User: The target is an Acb2/Tad1 hairpin domain-containing protein, and the binder is a 69-residue minibinder.

Target sequence: MDNQHRKIKGYRELSQAEIDLMNEIKAKGAELDELITKLHASQDAITNEFGTGDAEPRRWISIGKTHLQQGLMALTRAVAKPEFF

Starting binder: GDDDDEEERRLLEEAERAAEALARGLEGDDDAADEAWSFYTSNIDFNTPEGRRAFDRFWRVFEELLRAQ

In silico complex, binder last:
């Protein structure tokens, strides 16, 4: 394994506990995707019933999705780089 | 073997593109944000050394892009 003999700036081997946490955060991402799908379906049902598209709730869903997605990725990063005081 | 090395090279290249997409996503490009998310959720497997290296590459490139201003 070449990587054991090369030190990359800032890189380290992760413990199993860290890997497990990163996978837990990824699993929360799958739950987020399911929630966003439900939010879009709720908006689609309103459109089908009333025949008009209201863009403002869908824009708020988009904003929240992006913030939460980036938040989960940042939390994963924090686990992968834990030793910074 | 050799096929595994080429597969990892492709994954690392995808990680680099996803990092660029994340940077555009932070500037408001929602399609780019989705591209980075898709890479994070679908293309890396933290249970494999290759997946962990690809995630490290993703963040390393992203940090360099943020520092390049």
């Amino acid at each position: 394994m070449d990587n054991q003999h090369r030190k990359i700036k800032g890189y380290r081997e992760l413990s199993q506990a860290e890997i497990d946490l990163m996978n837990e955060i990824k699993a929360k991402g799958a739950e987020l995707d399911e929630l966003i799908t439900k939010l879009h379906a709720s908006q689609d049902a309103i459109t089908n019933e009333f025949g008009t598209g209201d863009a403002e709730p869908r824009r708020w869903i988009s904003i929240g999705k992006t913030h939460l997605q980036q938040g989960l990725m940042a939390l994963t990063r924090a686990v992968a780089k834990p030793e910074f005081f | 073997g050799d096929d595994d090395d080429e597969e990892e090279r492709r994954l690392l290249e995808e990680a680099e593109r996803a990092a660029e997409a994340l940077a555009r996503g932070l500037e408001g490009d929602d399609d780019a944000a989705d591209e980075a998310w898709s890479f994070y959720t679908s293309n890396i497997d933290f249970n494999t050394p290759e997946g962990r290296r690809a995630f490290d590459r993703f963040w390393r490139v992203f940090e360099e892009l943020l520092r390049a201003q």

What is the site like?

Model: It is mostly helical, mixing nonpolar side chains with polar and charged ones. All structures and binding effects here are computed predictions, not laboratory measurements. Each step mutates the template, meaning the best binder so far.

User: What happens to binding with Trp37 to Tyr?

Model: Predicted binding stays about level, so the template stands. In binder helix 2, either ring hydrogen-bonds to target Asp33 and lies against Gln69 and Met73. Tyrosine loses target Gly29 and Leu32, but new hydrogen bonds from binder neighbours may compensate.

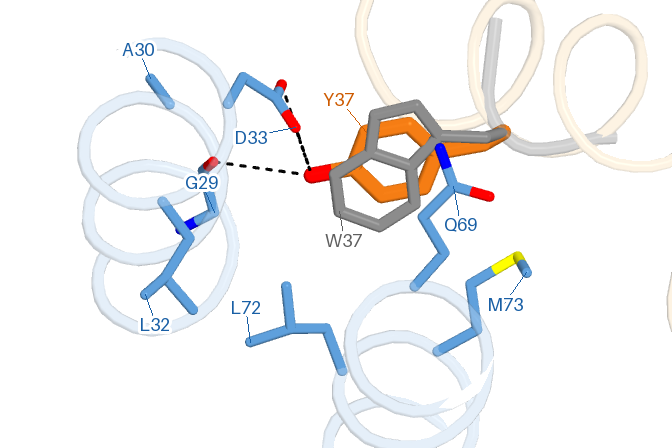
Trp37 to Tyr, old side chain gray and new orange, with target residues including Asp33, Gln69 and Met73 in blue. In every panel, a dashed line is a polar contact in that particular model; the description keeps to bonds found in a majority of the models.

User: Is the effect of Leu22 to Tyr positive, negative or null?

Model: Strongly positive in the prediction, and this becomes the template. Leucine in helix 1 only grazes target Gln70 and Met73, whereas tyrosine rests against both, probably because its ring reaches farther. Binder Asp30 and Asp34 also gain hydrogen bonds to target Thr66 and Gln69, respectively.

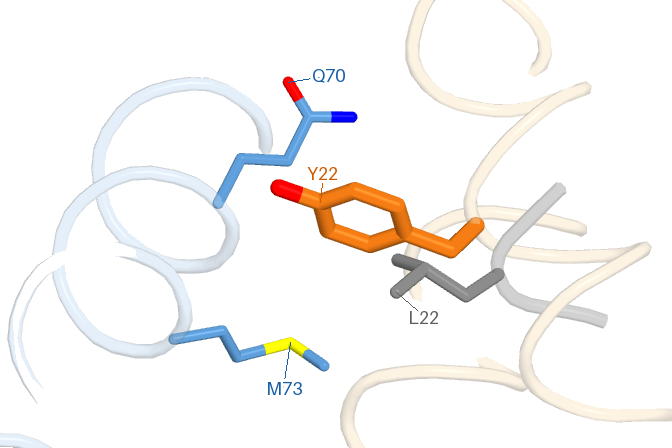
Leu22 to Tyr, with target Gln70 and Met73.

User: Does the Phe46 to Leu variant lose affinity?

Model: Yes, predicted affinity falls, so Phe46 stays. From a binder loop, its ring touches target Met22, Lys26 and Thr76. Leucine keeps only Met22, and binder Asn47 loses its hydrogen bond to target Asn23. This patch seems to need a broader side chain.

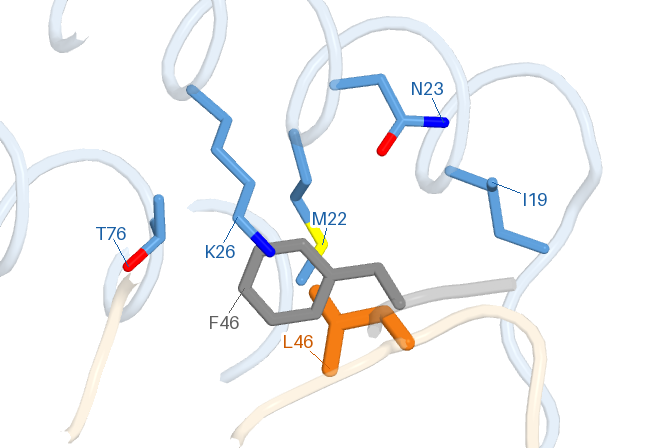
Phe46 to Leu, with target Met22, Lys26 and Thr76.

User: Is Glu63 to Gly an improvement on the template?

Model: No, the two are predicted to be roughly equal, and the template stays. Helix 3 gives up a salt bridge to target Arg77, leaving glycine just brushing target Phe85. That charge pair appears dispensable.

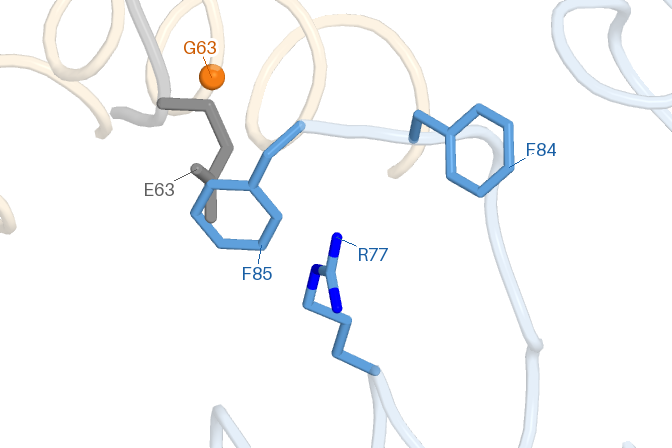
Glu63 to Gly, with target Arg77, Phe84 and Phe85.

User: Does Arg60 to Pro leave binding unchanged?

Model: No, modelled binding goes down, and the mutation is dropped. Neither residue holds a consistent target contact here, but the binder shifts, making some new contacts while its Asp30 and Asp34 lose hydrogen bonds. Proline lacks a backbone amide hydrogen and may distort helix 3.

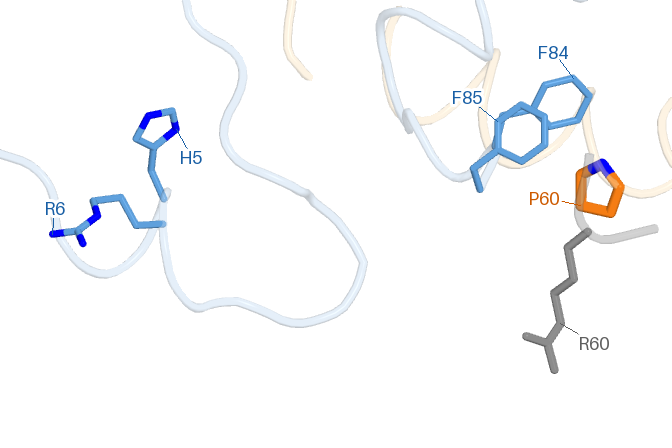
Arg60 to Pro, with target His5, Arg6, Phe84 and Phe85.

User: Say what Phe62 to Met does to the interaction.

Model: Nothing notable; the predicted interaction holds, as does the template. Phenylalanine in helix 3 scarcely reaches target Arg77, and methionine has no lasting target contact, so there seems little to lose.

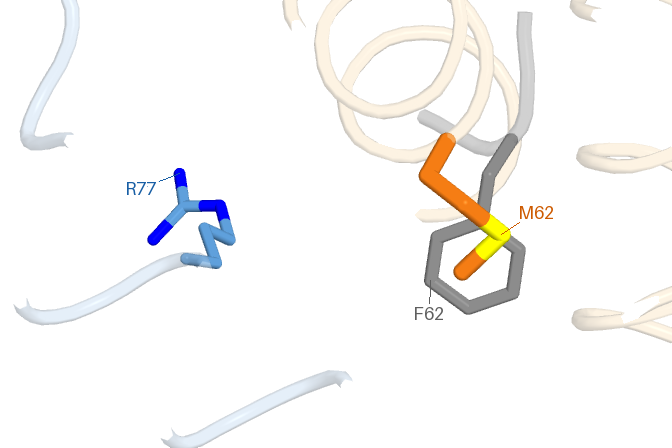
Phe62 to Met, with target Arg77.

User: What happens to binding with Tyr40 to Arg?

Model: Predicted binding decreases sharply, so Tyr40 stays. This helix 2 tyrosine lies against target Lys26, Met73 and Thr76 and hydrogen-bonds to Thr76. With arginine, the binder cannot be placed reliably, so its contacts are unknown. A flexible, positive side chain plausibly makes a poor substitute for a ring beside a lysine.

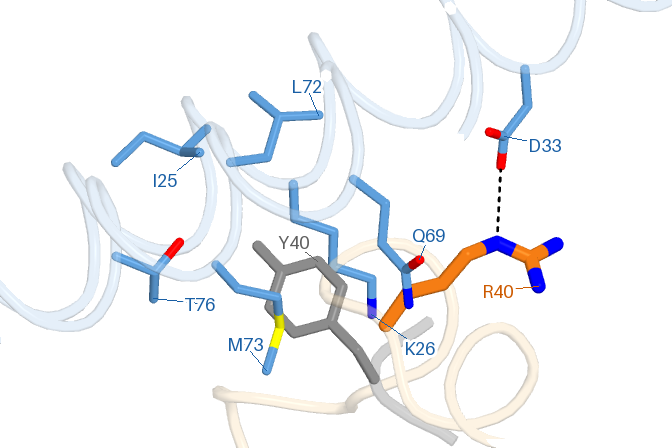
Tyr40 to Arg, with target Lys26, Met73 and Thr76.

User: On the current template, is Trp37 to Tyr positive, negative or null?

Model: Positive, by prediction, and it joins the template. Tyrosine keeps the hydrogen bond to target Asp33 and contact with Gln69, Met73 and, this time, Leu72. Binder Asp56 also regains contact with target Tyr11. Only binder Tyr22 distinguishes this background from the earlier one, suggesting that one mutation's value can depend on another.

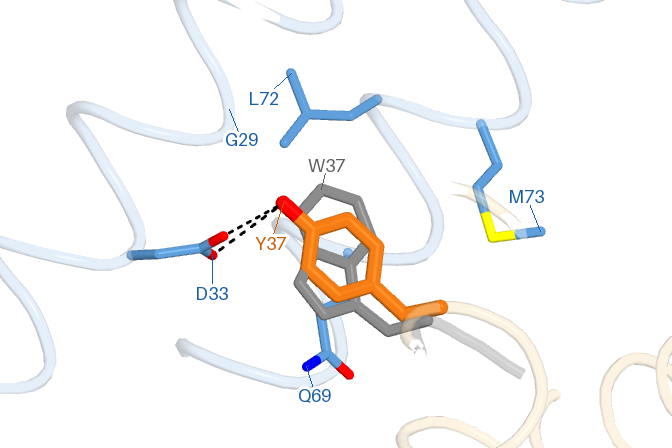
Trp37 to Tyr, with target Asp33, Gln69, Leu72 and Met73.

User: Does the Ile44 to Val variant lose affinity?

Model: No, computed affinity is about preserved, and the template stands. This loop position hydrogen-bonds to target Lys26 through its backbone, which the smaller valine does too.

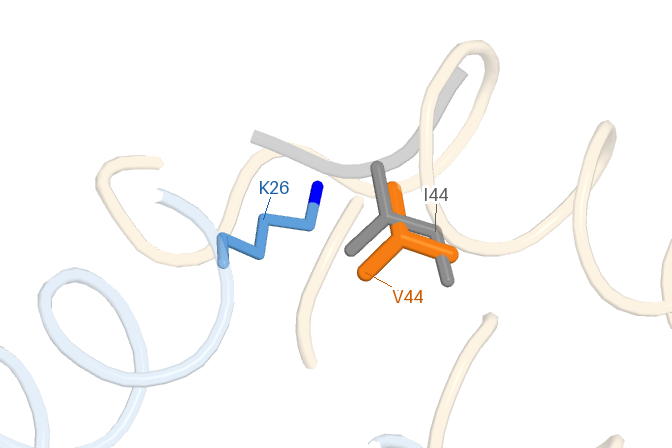
Ile44 to Val, with target Lys26.

User: Is Ile44 to Leu an improvement on the template?

Model: Yes, a predicted improvement, and it is carried forward. The backbone bond to target Lys26 is unchanged, so the contacts do not explain the gain. Leucine branches farther from the backbone than isoleucine or valine, which might suit the loop.

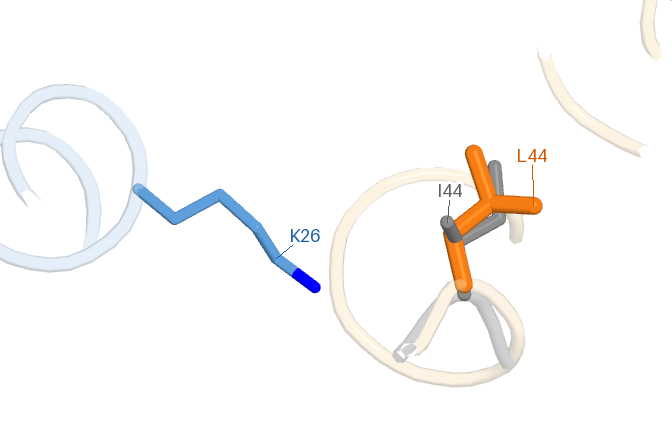
Ile44 to Leu, with target Lys26.

User: Does Phe55 to His leave binding unchanged?

Model: Yes, expected binding is much the same, and the template keeps Phe55. From helix 3, phenylalanine meets target Met22, Thr76, Arg77 and Ala80, while the more polar histidine meets only Thr76. The contacts leave unclear why that costs so little.

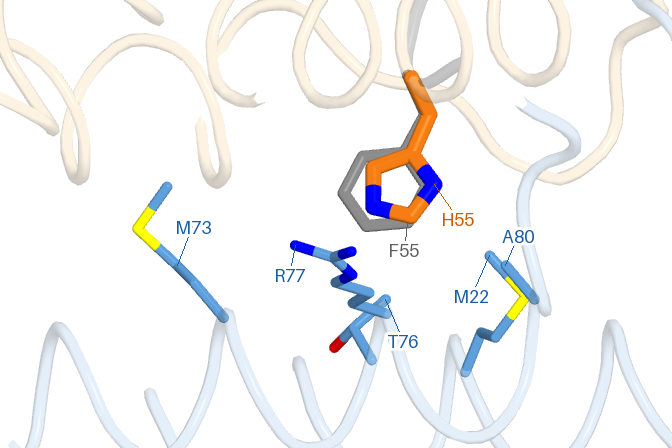
Phe55 to His, with target Met22, Thr76, Arg77 and Ala80.

User: Say what Arg53 to Ile does to the interaction.

Model: The modelled interaction holds steady, and the mutation is not kept. Isoleucine in helix 3 settles against target Tyr11, which arginine only skims. Extra nonpolar contact here apparently adds little.

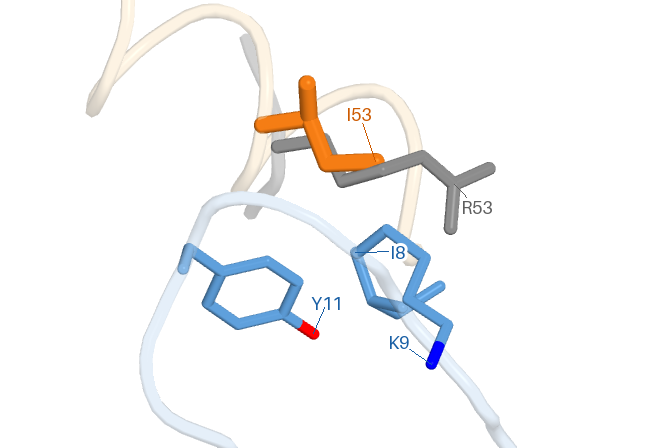
Arg53 to Ile, with target Ile8, Lys9 and Tyr11.

User: What happens to binding with Ala33 to Glu?

Model: It is predicted to decrease, so alanine stays. In helix 2, alanine hardly reaches target Thr66, Gln69 and Gln70. Glutamate presses against them, but binder Asp34 loses its hydrogen bond to target Gln69, and binder Phe58 leaves target Met73. Crowding or partial burial of the charge may be responsible.

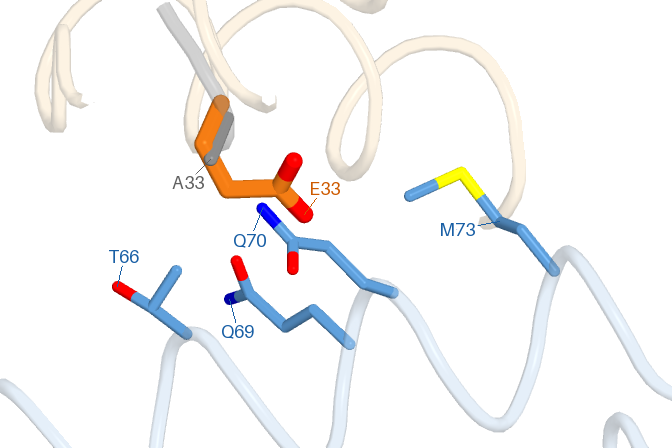
Ala33 to Glu, with target Thr66, Gln69 and Gln70.

User: Is the effect of Gly25 to Ser positive, negative or null?

Model: Essentially null in the prediction, leaving the template as it is. Serine in helix 1 keeps the backbone hydrogen bond to target Gln70 and adds one from its hydroxyl. Contacts elsewhere come and go, including the loss of binder Leu26 against that glutamine, so the changes may cancel.

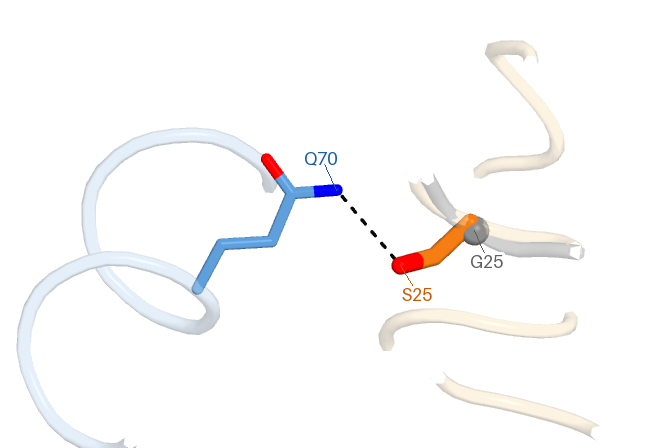
Gly25 to Ser, with target Gln70.

User: Does the Phe46 to Asp variant lose affinity?

Model: Yes, the predicted loss is large, and Phe46 stays. Aspartate holds none of the ring's contacts with target Met22, Lys26 and Thr76, and binder Tyr40 and Asn47 lose hydrogen bonds. Short and charged, it probably covers this patch even less well than leucine.

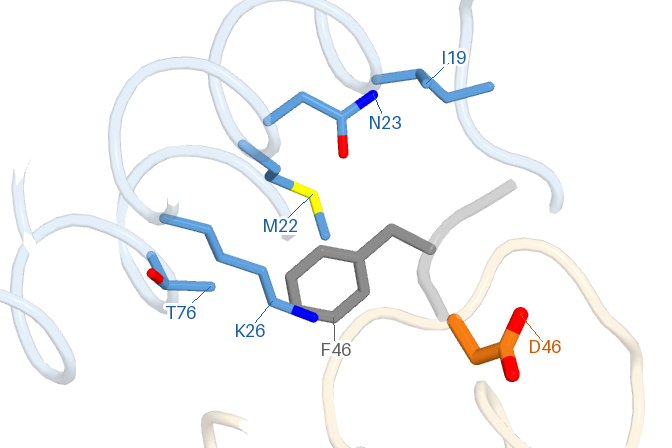
Phe46 to Asp, with target Met22, Lys26 and Thr76.

User: Is Asp56 to Pro an improvement on the template?

Model: No, predicted binding is roughly equal, so it is not adopted. Both residues rest against target Tyr11. Proline may be tolerated better here than at binder position 60 because it sits nearer the start of helix 3.

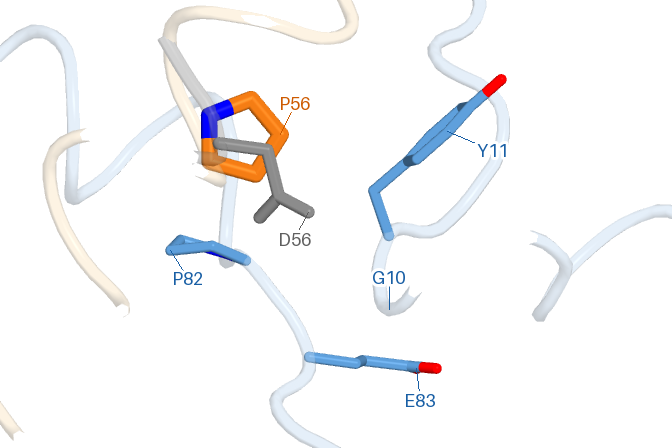
Asp56 to Pro, with target Gly10, Tyr11 and Pro82.

User: Which design ranks highest overall?

Model: The one combining Leu22 to Tyr, Trp37 to Tyr and Ile44 to Leu. It is predicted to bind far better than the start, with a confidently modelled interface.

Final binder: GDDDDEEERRLLEEAERAAEAYARGLEGDDDAADEAYSFYTSNLDFNTPEGRRAFDRFWRVFEELLRAQ

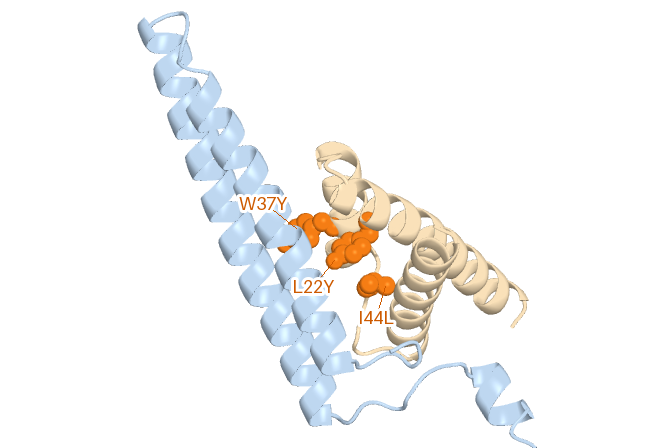
The final complex, target pale blue and binder pale orange, with side chains that differ from the start as orange spheres.

User: What does this target want from a binder?

Model: The predictions favor aromatic rings along the target's helices: binder Tyr22 against target Gln70 and Met73, binder Tyr37 hydrogen-bonded to target Asp33, binder Tyr40 against target Met73 and Thr76, and binder Phe46 over target Met22 and Lys26. Around these, they favor leucine at binder position 44 and a small residue such as alanine at 33. Binder positions 25, 53, 55, 56, 62 and 63 tolerate the substitutions tried.

They disfavor replacing the binder's rings at 40 or 46 with charged residues, shrinking 46 to leucine, putting glutamate at 33, and placing proline at 60.